# A nanobody against an Agromyces FHA domain-containing protein

The starting design is a nanobody that rests its binding loops, CDR1, CDR2 and CDR3, on strands and neighboring loops of an FHA domain-containing protein from Agromyces. All structures and outcomes here are computed predictions, not laboratory measurements.

Target: MPAPPIRPHGPRTAWRLRSDGGHDVTVRGRVVVGRDPRATDAAAGAEPVAIDDAARSLSKTHALLEVVDDRLLATDLASTNGVRIWPEGEDAVELEPGRPTSVPEGAVLLLGDVAFLVNRAPDATV

Starting nanobody: QVQLQESGGGLVQAGGSLRLSCAVSGSGSLIRSMDWYRQAPGKQRELVASLILALITDYADSVKGRFTITRDNAKNTVYLQMNSLKPEDTAVYYCHAAMLDLSSGNKPEDYWGQGTQVTVSS

Predicted structure:
Amino acid sequence: MPAPPIRPHGPRTAWRLRSDGGHDVTVRGRVVVGRDPRATDAAAGAEPVAIDDAARSLSKTHALLEVVDDRLLATDLASTNGVRIWPEGEDAVELEPGRPTSVPEGAVLLLGDVAFLVNRAPDATV
Amino acid sequence: QVQLQESGGGLVQAGGSLRLSCAVSGSGSLIRSMDWYRQAPGKQRELVASLILALITDYADSVKGRFTITRDNAKNTVYLQMNSLKPEDTAVYYCHAAMLDLSSGNKPEDYWGQGTQVTVSS
Repeated sequence: MPAPPIRPHGPRTAWRLRSDGGHDVTVRGRVVVGRDPRATDAAAGAEPVAIDDAARSLSKTHALLEVVDDRLLATDLASTNGVRIWPEGEDAVELEPGRPTSVPEGAVLLLGDVAFLVNRAPDATV
Repeated sequence: QVQLQESGGGLVQAGGSLRLSCAVSGSGSLIRSMDWYRQAPGKQRELVASLILALITDYADSVKGRFTITRDNAKNTVYLQMNSLKPEDTAVYYCHAAMLDLSSGNKPEDYWGQGTQVTVSS
């Protein structure tokens, strides 16, 4: 029986979220975002990333972002103003709280009123 | 309510420059992108330049290095700087915006300006 083929080295996936307000968040594992986020309960073990939002549309602990199987998943952590995903050329979708949802590349992710452009980040070391 | 107002078109000799402007008026809307399209007679409208969430620029191959899209930081106005113009750049140039009214729902709307003629003579 022939040996299995050598798998080519696949791309490592990180995701990058950028806002017009200058926020720039890289997600490689699990990140919890909000005005003053806590890595507890459903977000246990996530890296907290605070977002300065003068309009205060963000909850303190707003959303969990995770990379699973090279996909970015967003989960609304029962935030006051919700989470929406707005893919290019499509209607926005408001997330059901607590349900992880895939965020496609090029989508705008809305955490309350704060908008992030979502893209894969290249891995220059591959 | 939402209106796109273009300016800056005209007649220019090959090798010359023009700057187009597009201002967006209206409130309560998130602008996903502001874009420039062009349409020459007998051709389909084509994307020329995009500014996505005021962060990422993208250009048609035919204009890369010659055209630059920028934004006025204080206002919802984008510009298209067009340098080294060629006769094949002759077209009606349209401003386009994709917007979502965050207060009223999840269905975005596309808004178009009326177009401004750019004519490049040899």

Numbering is sequential along each chain, without an antibody scheme. The nanobody's CDR1 lies against target W86 and V108, CDR2 covers target R18 and L117, and CDR3 runs along target R84 and E90 to A92. Every swap is in the nanobody, and each variant is compared with the parent sequence, the best design so far.

## CDR2 and CDR1

What does T57A in CDR2 do? The predicted effect is neutral. Neither side chain keeps steady contact with the target.

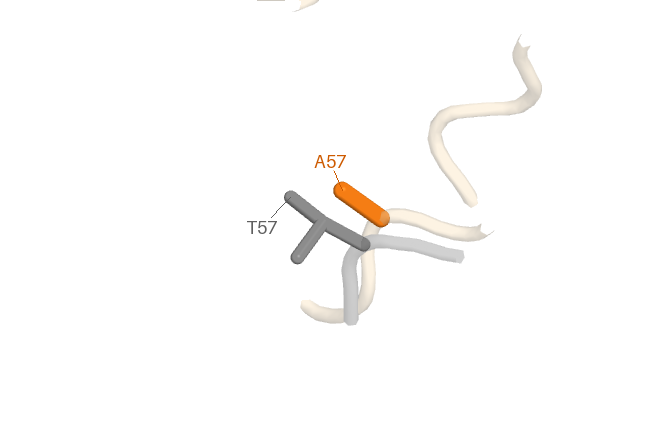
T57A has no target residue near enough to draw; close-ups show old side chains in gray, new ones in orange and target residues in blue. Dashes in these pictures mark polar contacts in a single prediction; the discussion ignores those that don't recur across predictions.

How does R32L in CDR1 fare? It is predicted to bind far worse. The arginine packs against target W86, E88 and V108 and hydrogen-bonds to the backbone of target G106. With leucine, which is shorter and nonpolar, no reliable binding position emerges.

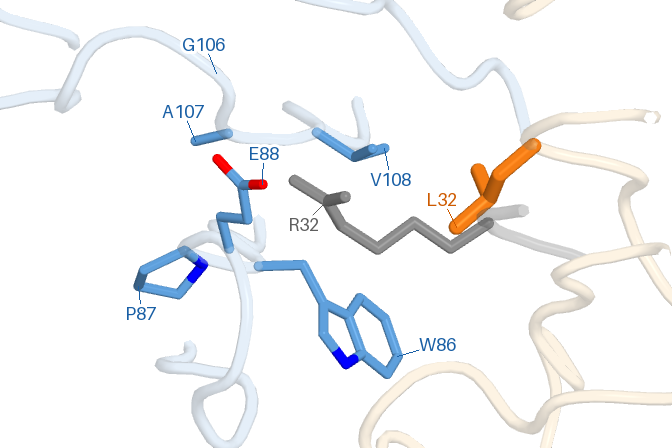
R32L beside target W86, E88, G106 and V108.

And R32Q, a polar swap at the same position? The predicted effect is negative. Glutamine packs on target W86 and hydrogen-bonds to its backbone, but loses target E88, G106 and V108. Arginine's reach probably matters alongside its polarity.

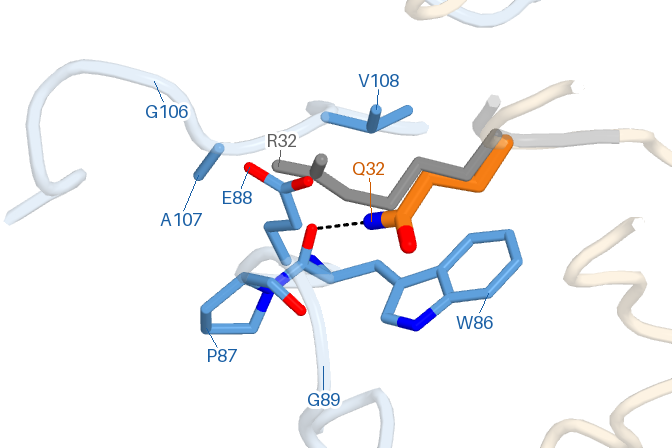
R32Q beside target W86, E88, G106 and V108.

What comes of A54G in CDR2? This variant is predicted to bind better and becomes the parent sequence. Both residues only graze target D20, but the nanobody's K75 now forms a salt bridge with that aspartate. Glycine's flexibility may let the loop settle differently.

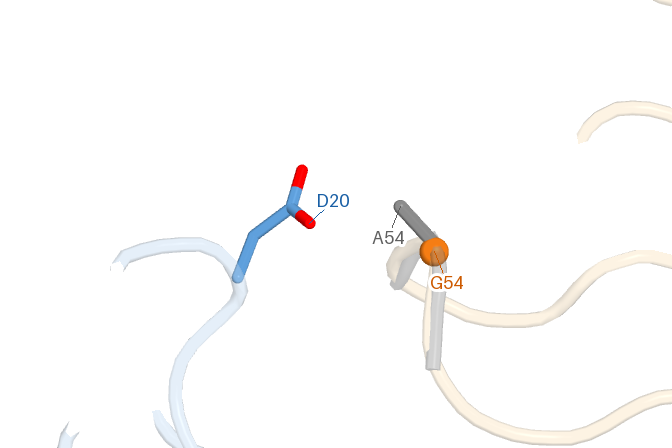
A54G near target D20.

## Across the binding loops

What happens with A98T/M99T/P108S/D110H in CDR3? The predicted effect is positive, and these swaps join A54G in the parent sequence. Where proline packed on target W86 and D91, S108 hydrogen-bonds to target W86 and the backbone of target E90. Its backbone, with the amide hydrogen that proline lacks, also bonds to target D91. Nanobody positions 98 and 99 still only brush target W86, position 110 stays clear, and the K75 salt bridge disappears. No swap can be credited alone.

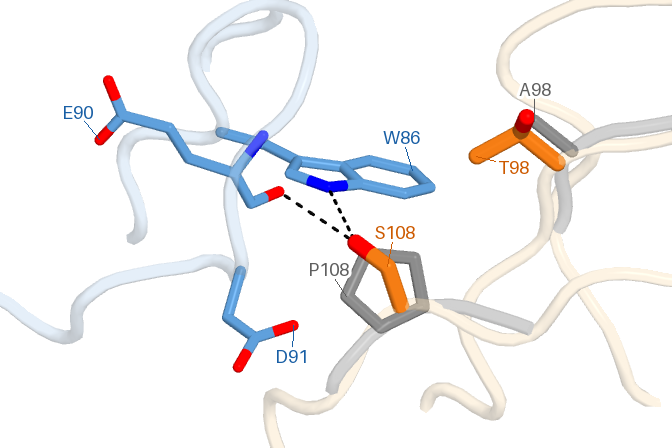
P108S and A98T with target W86, E90 and D91.

How about L30Y/L55F/T98W/L100G, spanning all three loops? The variant is predicted to bind far worse. Y30 loses target L110, F55 trades target L117 for D20, and G100 gives up its packing on target W86. W98 adds contact with target W86, E88 and G89, while the nanobody's R32 loses target E88. Disturbed packing around the target tryptophan is a plausible cause.

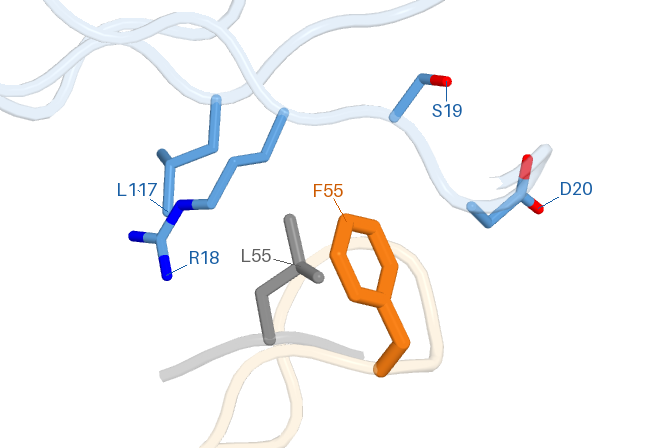
L55F with target R18, S19, D20 and L117.

Where does L53I/G54Y/I56L/L100F lead? The predicted effect is strongly negative. I53 keeps leucine's partners, Y54 hardly meets target D20, and L56 loses target R18. F100 spreads onto target R84, A92 and L110, but the nanobody's L30 loses target W86 and A115, and its I52 loses target L117. The added bulk may displace neighboring side chains.

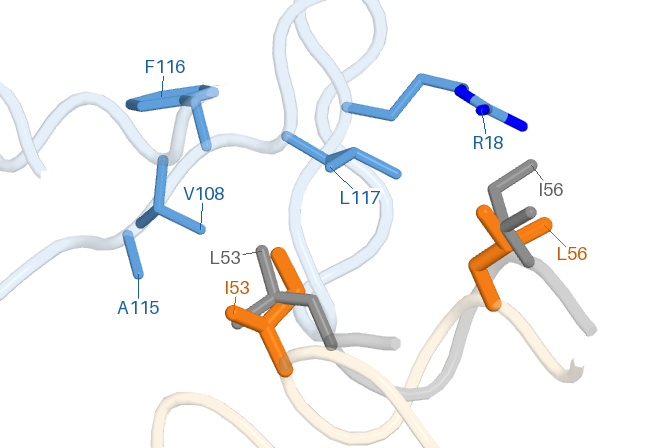
L53I and I56L with target R18, V108, A115, F116 and L117.

Does L102K in CDR3 change anything? Predicted binding is about the same. Leucine's packing on target L110 and D113 goes, as does the backbone hydrogen bond from nanobody G105 to target R84. Lysine finds no lasting partner, so these contacts seem dispensable.

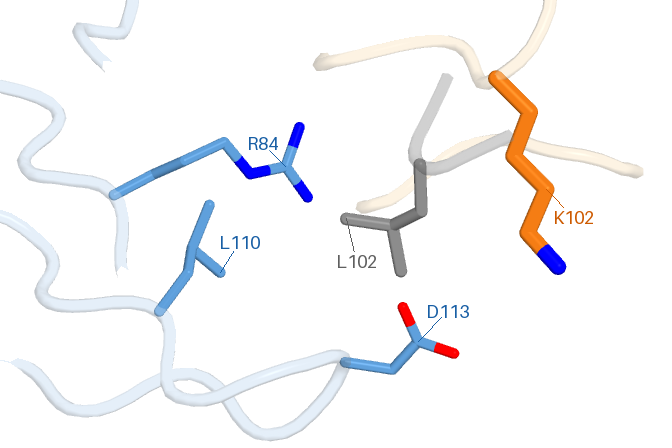
L102K near target R84, L110 and D113.

What about R32I/I52N/L53W/G54S? It is predicted to bind far worse, with no dependable placement on the target. It removes the arginine's hydrogen bonds, puts a polar residue where I52 met target L117, and enlarges L53, which lay on target V108 and A115 to L117. Losing R32 could be enough, but the causes cannot be separated.

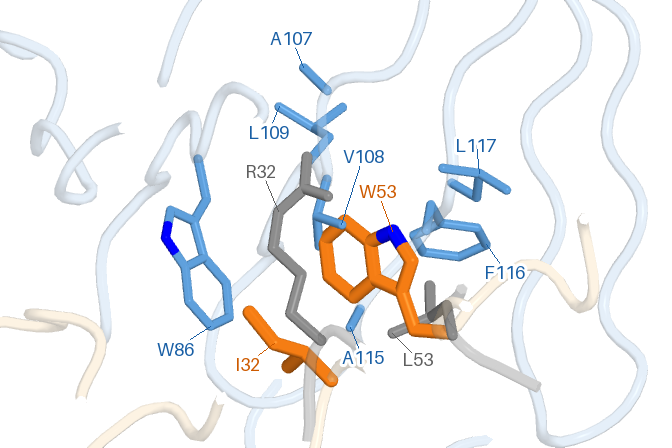
L53W and R32I laid onto the parent sequence's pose, near target W86, V108, A115 and L117.

How does L55F/I56V/T99S/L102K compare? The predicted effect is negligible. F55 again exchanges target L117 for D20, V56 keeps target L117 but loses R18, S99 stays marginal, and K102 holds no steady contact. This suggests that L55F alone does not explain the earlier four-swap loss.

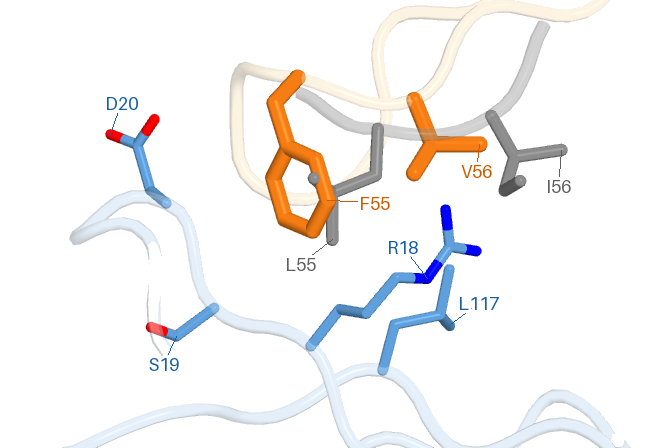
L55F and I56V with target R18, S19, D20 and L117.

## CDR3 and the CDR2 contact patch

What follows from S108A in CDR3? It is predicted to bind about as well as the parent sequence. Alanine loses serine's side-chain hydrogen bonds, but packs on target W86 and keeps the backbone bond to target D91. The backbone may therefore matter more here than the hydroxyl.

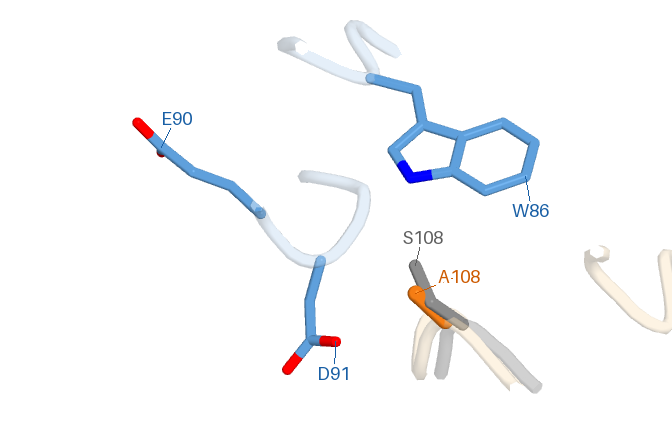
S108A with target W86, E90 and D91.

And the combination G54S/T98R/L102K/N106D? Its predicted effect is strongly negative. K102 forms a salt bridge with target D113 but sits near the like-charged target R84. D106 pairs with target R84 but approaches the acidic target E94. R98 meets target G89, and S54 only skims target D20. Elsewhere, the nanobody's R71 loses its salt bridge to target D20, and its L53 and L55 lose target F116 and L117, respectively. Repulsion and poorer CDR2 packing may outweigh the new charge pairs.

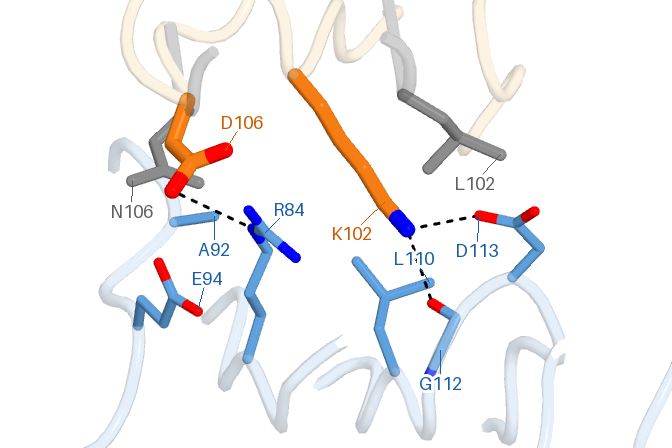
N106D and L102K with target R84, A92, E94 and D113.

What does L53Y in CDR2 do alone? The variant is predicted to bind far worse. Tyrosine keeps target A115 and L117 and hydrogen-bonds to the former's backbone, but leaves target V108 and F116 for S19 and D20. The ring probably fits poorly where leucine nestles against the strands.

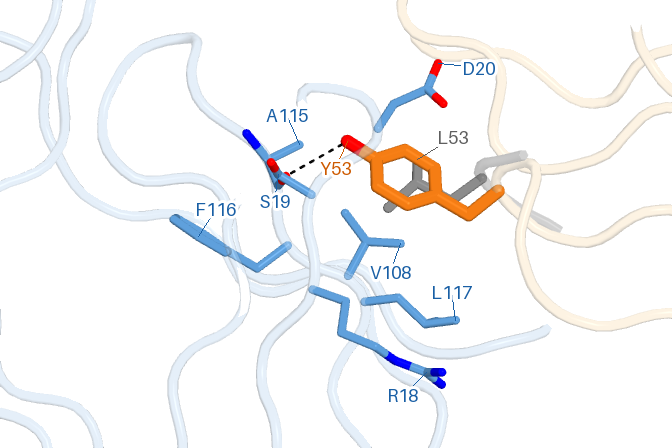
L53Y with target S19, D20, V108, A115, F116 and L117.

Does S108T in CDR3 make a difference? The predicted effect is neutral. Threonine retains serine's hydrogen bonds, adds a side-chain bond to target D91 and packs on target W86, while the nanobody's L102 loses target L110. The extra contacts bring no evident benefit.

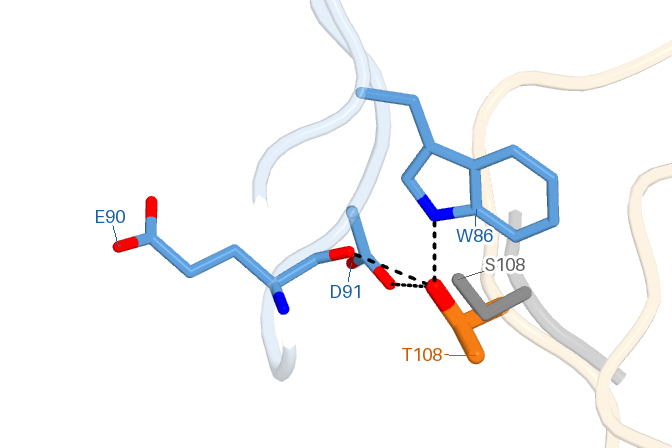
S108T with target W86, E90 and D91.

## CDR1, CDR2 and CDR3

How does L30V/I56T/D101S/S104G fare? Predicted binding is essentially unchanged. The shorter V30 keeps target W86 and L110 but loses A115, and T56 largely withdraws from target R18 and L117. S101 gains a backbone hydrogen bond to target R84, G104 just brushes it, and the nanobody's N106 loses its bond there. These positions seem to tolerate trimming.

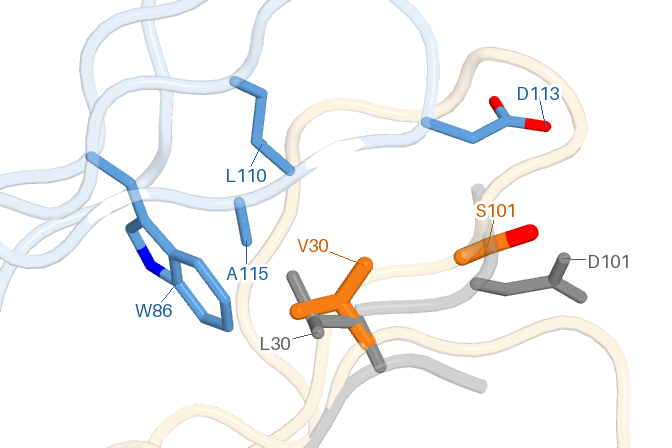
L30V and D101S with target W86, L110, D113 and A115.

What does R32L do in the current parent sequence? It is again predicted to bind far worse. Leucine packs on target W86 alone, giving up target E88 and V108 and the hydrogen bonds to the target's W86 and G106 backbone. The nanobody's L30 and L100 also lose target W86, suggesting that the arginine helps seat its neighbors.

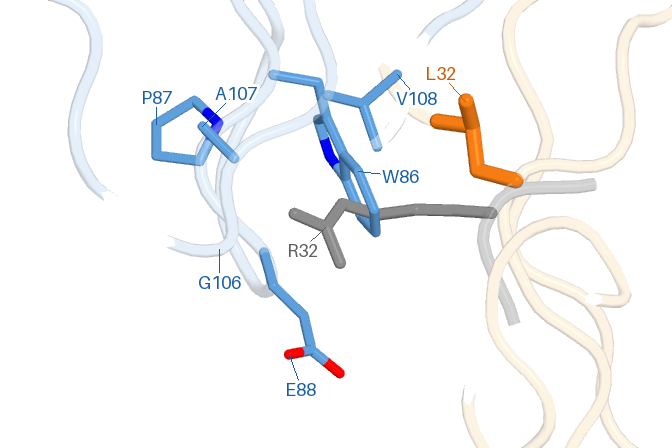
R32L with target W86, E88, G106 and V108.

What about K107Y in CDR3? The predicted effect is neutral. Tyrosine packs on target D91, which lysine only grazed, while the nanobody's L102 loses target L110 and its N106 loses the hydrogen bond to target R84. The changes may offset each other.

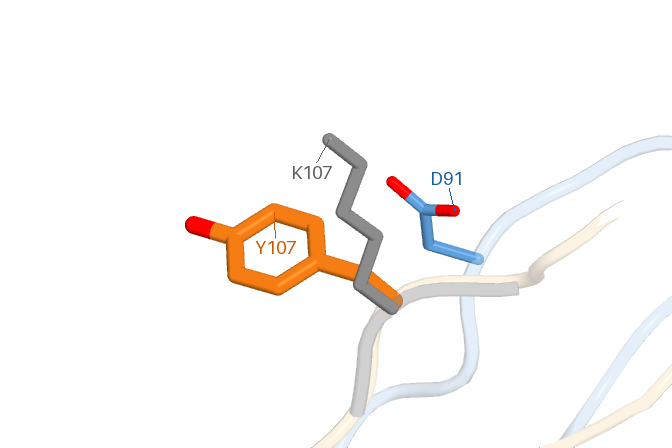
K107Y beside target D91.

## The whole interface

The best design carries A54G/A98T/M99T/P108S/D110H. It is predicted to bind far better than the start, and its modelled interface is confident.

Final nanobody: QVQLQESGGGLVQAGGSLRLSCAVSGSGSLIRSMDWYRQAPGKQRELVASLILGLITDYADSVKGRFTITRDNAKNTVYLQMNSLKPEDTAVYYCHATTLDLSSGNKSEHYWGQGTQVTVSS

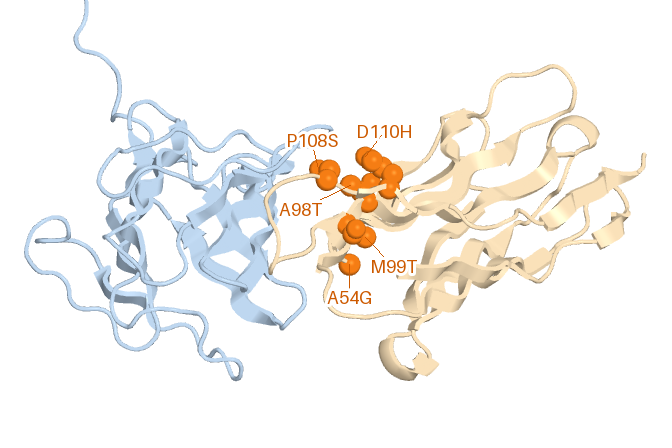
The final complex, with the target pale blue, the nanobody pale orange and side chains that differ from the start as orange spheres.

The predictions favor two anchors on the nanobody. One is arginine at 32, long enough to lie across target W86 and V108 while hydrogen-bonding to the target backbone. The other is leucine at 53, against target V108, A115, F116 and L117. In the best design, nonpolar L30 and L100 surround target W86, I52, L55 and I56 cover target L117, and R71 pairs with target D20.

They also favor glycine at nanobody position 54 and, less certainly, a small residue at 108 whose backbone can bond to target D91; serine, alanine and threonine all serve. Nanobody positions 56, 57, 102 and 107 appear tolerant.

The predictions argue most clearly against replacing the nanobody's R32 or putting tyrosine at 53. Bulky residues at 54, 98 or 100 and new charges at 98 or 106 also warrant caution, though they appear only in combined swaps. An added hydrogen bond or salt bridge does not by itself make a design predicted to bind better.